Side-chain changes in a nanobody designed against a bacterial nucleotidyltransferase domain

The surface covered by this nanobody consists of a helical face rich in aromatic and acidic residues, a neighbouring stretch of β-strand, and the residues that flank it. It belongs to a bacterial polymerase beta nucleotidyltransferase domain-containing protein. All structures and outcomes described here come from computation, and none has been measured.

Target sequence: MIDLIADNKEKLTKLCEKYDIQSMYVFGSASTDQLYESSDVDILISFKEIPIERYTDNYFLLHEELERLFGRKVDLITERSLTNPYFIRSVEKTKQLLYAA

Starting nanobody: EVQLVESGGGLVQPGGSLTLSCAASGFTVRNSISAWYRQAPGKKRELVAGIMSGGSTSYMDSVKGRFTISRDNAKNSVYLQMNSLRAEDTAVYYCATEYRRLSSGGYYKRKPLWGQGTLVTVSS

Residues are numbered sequentially along each chain, not by an antibody scheme. In the starting model, binder residues I33, A35, Y37, A96, P112 and W114 gather around target F60 on the helix. The binder's third complementarity-determining region (CDR3) also reaches the strand, at target D75 and L76. Each variant is made from and compared with the baseline, the best design up to that point, which is initially the starting nanobody.

The first variant combines M52F in CDR2 with K111N in CDR3 and is predicted to bind worse. In the baseline, M52 rests against target I52 and Y55, while K111 only grazes target Y59, H63, V74 and D75. The variant cannot be placed reliably on the target, and the loss cannot be assigned to either change alone.

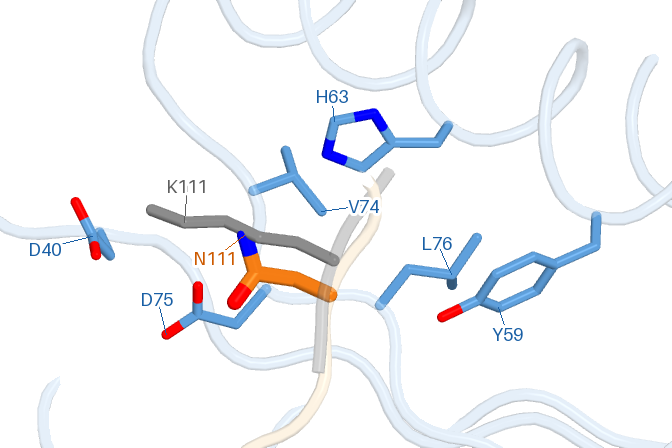
Binder change K111N, with the old side chain in gray, the new one in orange and target residues, including Y59, H63, V74 and D75, in blue. The close-ups each come from a single predicted structure, whose polar contacts are dashed; some don't hold up in repeat predictions, and the text doesn't count them.

E98R, in CDR3, is expected to reduce affinity. The glutamate lies against target Y59, and no dependable arrangement emerges for the arginine. Although the target carries several acidic groups, this position faces an aromatic ring, where a longer, positive side chain may fit poorly.

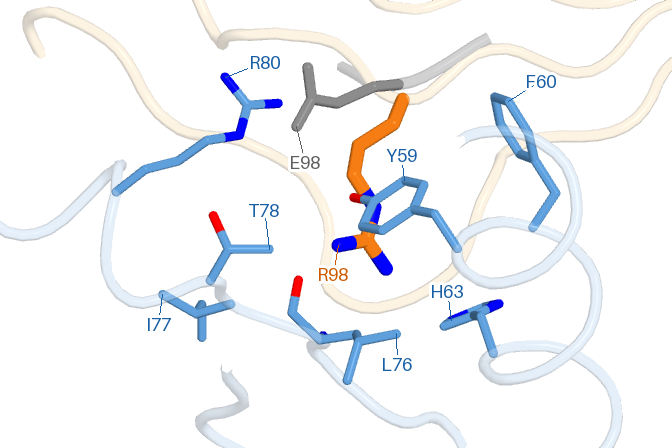
E98R laid onto the earlier design's pose, near target Y59, F60, H63 and R80.

With I33P in CDR1, the nanobody is predicted to bind worse. Isoleucine makes nonpolar contact with target Y55 and F60. The variant's binding geometry is uncertain, but proline has less reach and restricts the backbone, either of which could disturb that packing.

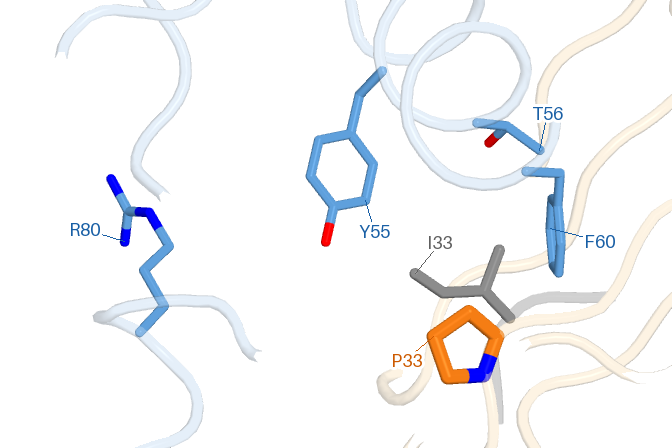
I33P beside target Y55, T56 and F60.

G106L, in CDR3, leaves predicted affinity about the same and is not retained. Glycine and leucine alike make only glancing contact with target N84, so the added hydrophobic group apparently finds little to bury itself against.

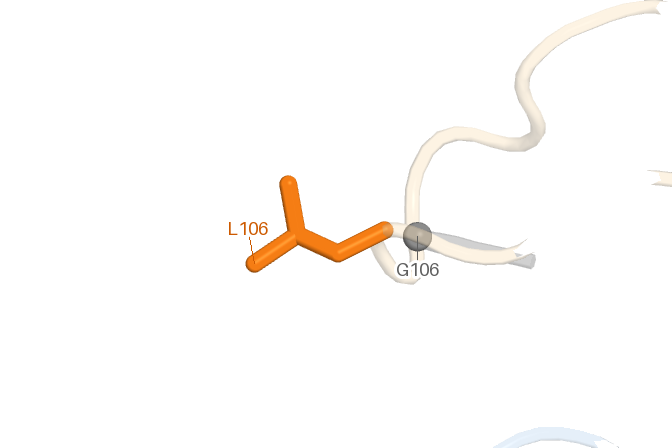
G106L, with no target residue close enough to be drawn.

The CDR1 change S34H gives a variant predicted to bind worse. Serine scarcely meets target F60, but its binder neighbours I33 and A35 both lie against that ring. A bulkier histidine might displace them, although the modelled complex is too uncertain to show this.

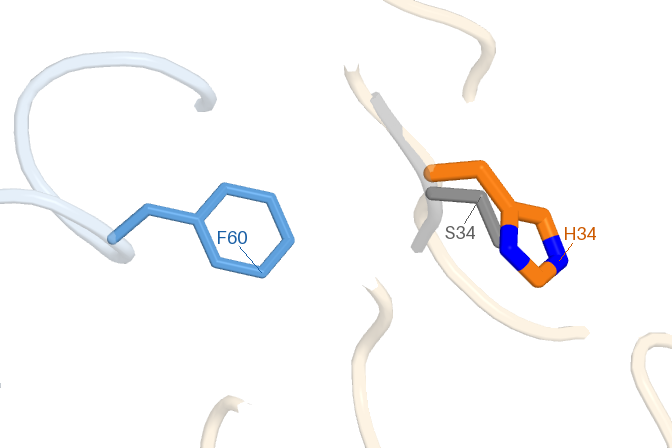
S34H and target F60.

For P112Q, in CDR3, the expectation is reduced affinity. Proline nestles among target Y59, F60 and H63, and its compact ring is well suited to aromatic faces. A flexible, polar glutamine probably loses this fit, though its own contacts are unresolved.

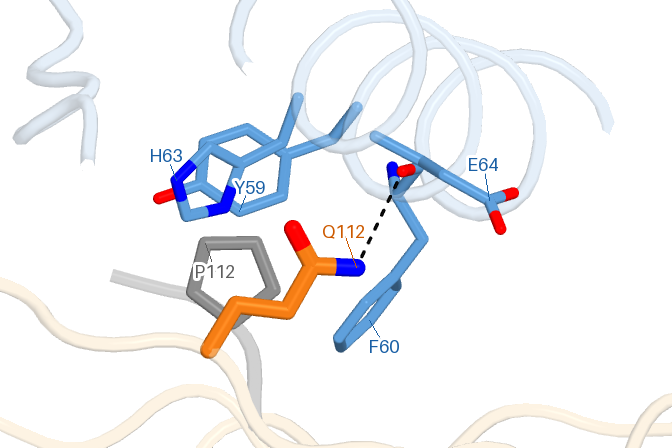
P112Q with target Y59, F60, H63 and E64.

R110Q, also in CDR3, is expected to enhance affinity greatly. Arginine forms a backbone-to-backbone hydrogen bond with target L76 and leans on S81. Glutamine keeps that bond, lies against target L76 and I77, and adds hydrogen bonds to the backbone of T78 and the side chains of T78 and S81. Its shorter, neutral amide can both donate and accept hydrogen bonds, which plausibly suits these groups better than a charged donor does. This variant becomes the baseline.

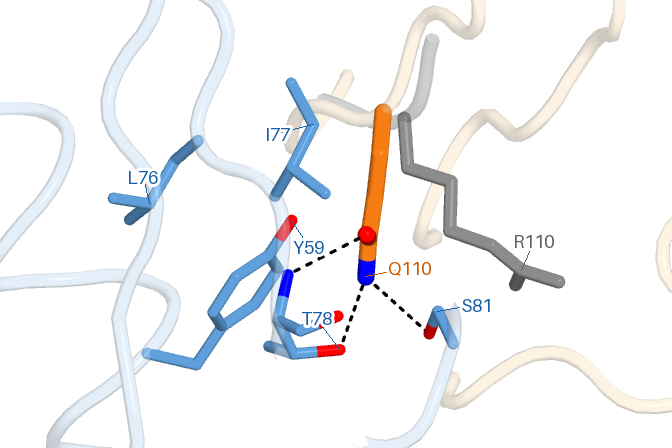
R110Q alongside target L76, I77, T78 and S81.

On this background, I33Y is predicted to bind far worse. Isoleucine still contacts target Y55 and F60 in the baseline, whereas the tyrosine variant has no well-defined placement. An aromatic patch does not necessarily welcome another ring, and tyrosine may be too large for the space.

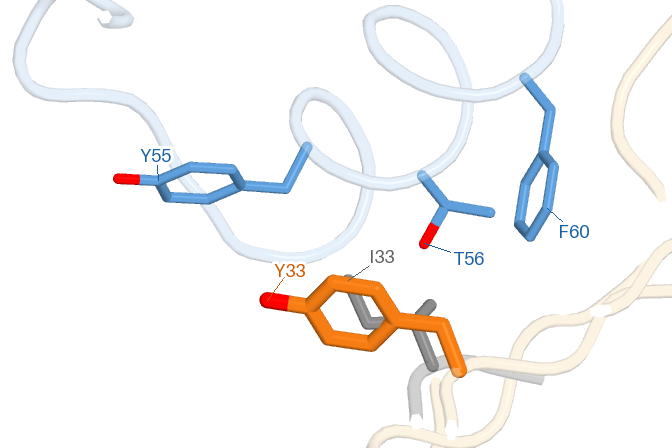
I33Y near target Y55, T56 and F60.

The change M52T is expected to reduce affinity. Methionine spans target I52 and Y55, while threonine reaches only I52. The long, flexible nonpolar chain seems useful here because it extends as far as the tyrosine ring.

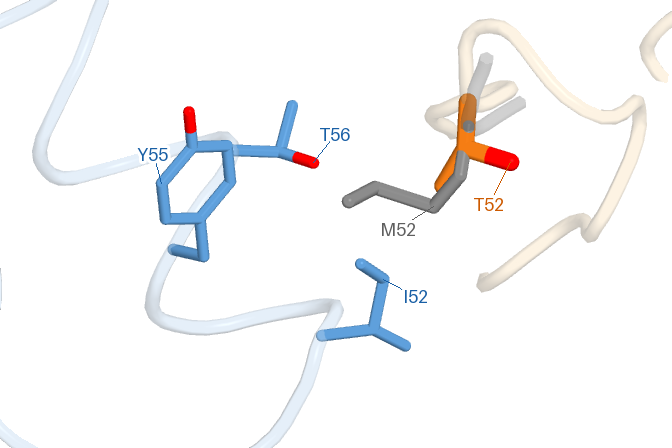
M52T with target I52, Y55 and T56.

A variant carrying E98F is predicted to bind much worse. In the current baseline the glutamate only brushes target Y59 and F60, and the phenylalanine variant yields no trustworthy complex. Such light contacts do not explain so large a loss, although crowding by the rigid ring is one possibility.

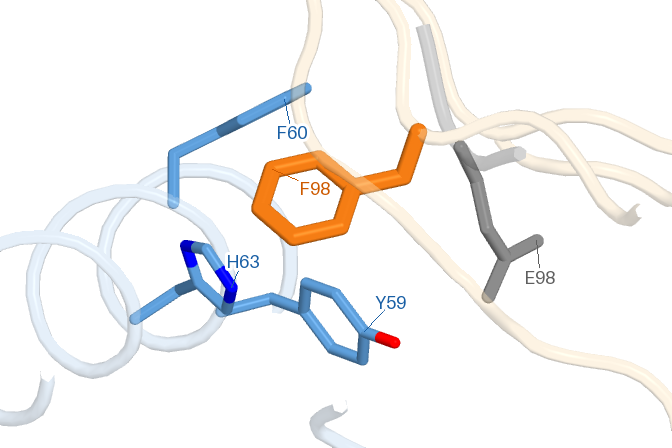
E98F beside target Y59, F60 and H63.

Together, I33L and the reversion Q110R are expected to reduce affinity. Leucine keeps the contact with target F60 and exchanges Y55 for Y59. Arginine retains the backbone bond to target L76 but gives up the hydrogen bonds to T78 and S81 and the packing against L76 and I77. Given the earlier result for R110Q alone, the reversion is the likelier cause. Neither change is kept.

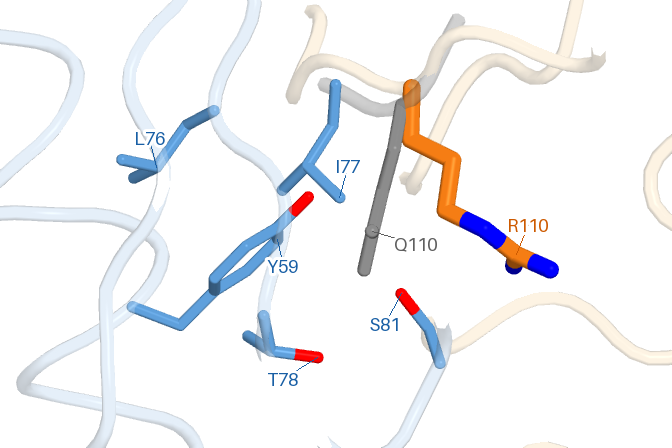
Q110R with target L76, I77, T78 and S81.

P112L is predicted to bind far worse than the baseline. It removes the proline seated against target Y59, F60 and H63, and the leucine's position cannot be established. Since polar and nonpolar replacements both fare poorly, proline's shape or its hold on the backbone probably matters more than hydrophobicity alone.

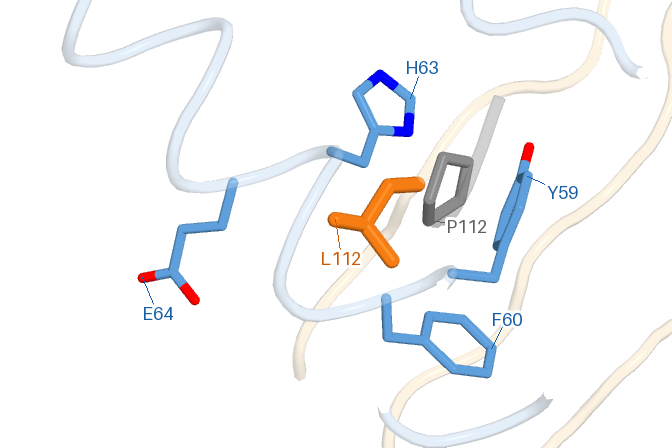
P112L among target Y59, F60, H63 and E64.

Pairing I33L with K111Y is expected to enhance affinity. Leucine preserves the contacts with target Y55 and F60 and adds T56 and Y59. Tyrosine settles against target H63, which lysine only skims. Broader aliphatic coverage of the helix and contact between the two rings could each contribute, but neither change is tested alone. Both enter the baseline, joining Q110.

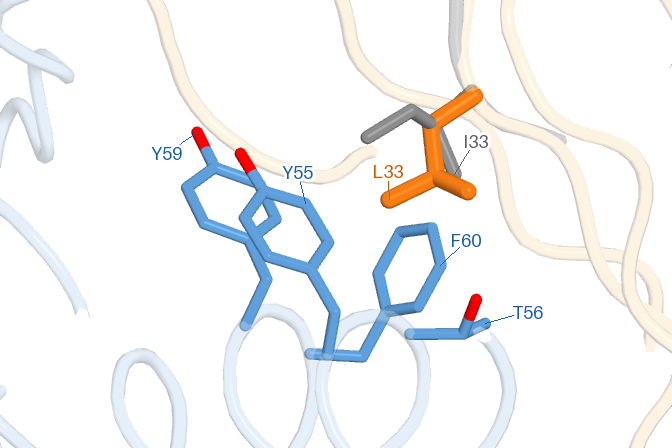
I33L with target Y55, T56, Y59 and F60.

With L33E, predicted binding is far worse. Leucine occupies the largely nonpolar patch formed by target Y55, T56, Y59 and F60. No reliable structure is obtained for the variant, but burying a carboxylate there would presumably cost its hydration without supplying a positive partner.

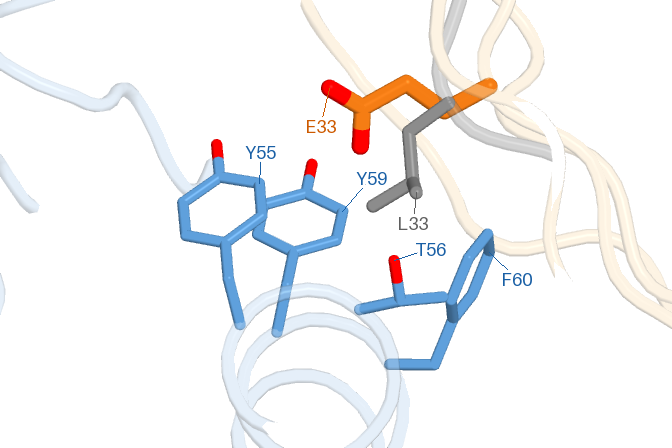
L33E facing target Y55, T56, Y59 and F60.

The combination of E98L and Q110R is expected to reduce affinity sharply. Leucine contacts target Y59 as glutamate does. Arginine loses the glutamine's bonds to target L76, T78 and S81, and its backbone bonds to D75 instead. Elsewhere, binder L33 parts from target Y55, and binder Y108 from target I77 and S81. Binder K109 gains a salt bridge to target D42, and binder Y111 gains a hydrogen bond to target D40 and contact with K73, evidently without compensating. The pattern suggests that CDR3 shifts along the strand, though the share due to E98L is unknown.

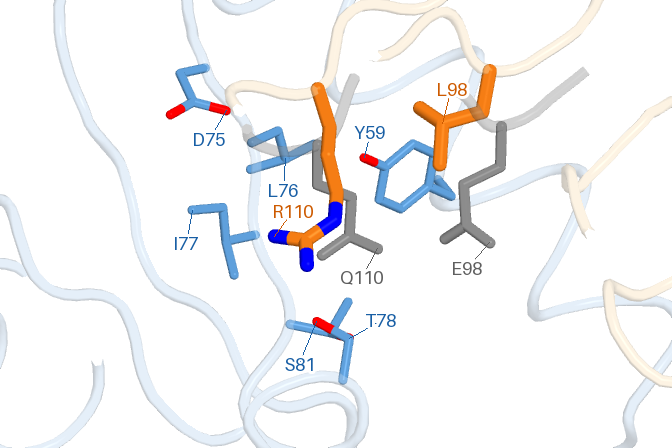
Q110R and E98L near target Y59, D75, L76, T78 and S81.

Y108F, in CDR3, is predicted to bind better. Both rings sit against target I77, S81 and F87, and binder Q110 loses its packing against target L76, so the contacts offer no direct explanation. Removing the hydroxyl may make the ring easier to bury on this mostly nonpolar patch. The change is carried forward.

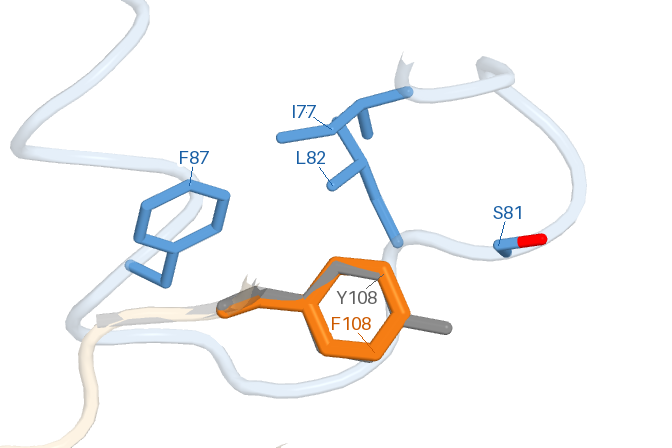
Y108F with target I77, S81, L82 and F87.

S58Y, in CDR2, is expected to reduce affinity greatly. The small serine lies against target E53, and the variant's placement is unclear. There may be too little room for a phenol ring at this end of the helix, and the baseline keeps its serine.

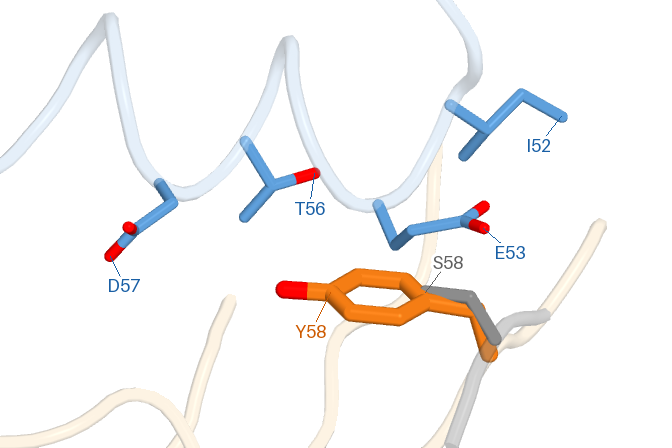
S58Y beside target I52, E53, T56 and D57.

The best design overall carries I33L, Y108F, R110Q and K111Y. It is predicted to bind far better than the starting nanobody, and its interface is modelled with confidence.

Final nanobody: EVQLVESGGGLVQPGGSLTLSCAASGFTVRNSLSAWYRQAPGKKRELVAGIMSGGSTSYMDSVKGRFTISRDNAKNSVYLQMNSLRAEDTAVYYCATEYRRLSSGGYFKQYPLWGQGTLVTVSS

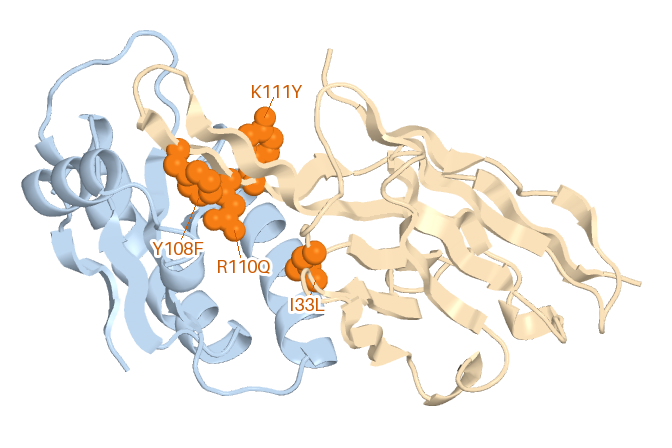
The final complex, with the target in pale blue, the binder in pale orange and the side chains that differ from the start as orange spheres.

On the target helix, the predictions favor closely fitted nonpolar side chains around Y55, Y59 and F60. In the binder this means a medium-sized aliphatic residue at 33, proline at 112 and the reach of methionine at 52. Binder A35, A96 and W114 complete the enclosure of target F60. Binder Y37 hydrogen-bonds to target D57, while binder R45 forms a salt bridge with target E64 and binder K109 with target D40 and D75. These supporting positions are never varied, so their preferences are untested.

Along the strand, the predictions most clearly favor glutamine at binder position 110, pairing its backbone with target L76 and its amide with T78 and S81. They prefer phenylalanine to tyrosine at 108, and support tyrosine at 111, against target H63, in combination with leucine at 33. They disfavor proline, tyrosine or glutamate at 33, arginine at 110, arginine or phenylalanine in place of E98, and bulky rings in place of the binder's serines at 34 and 58.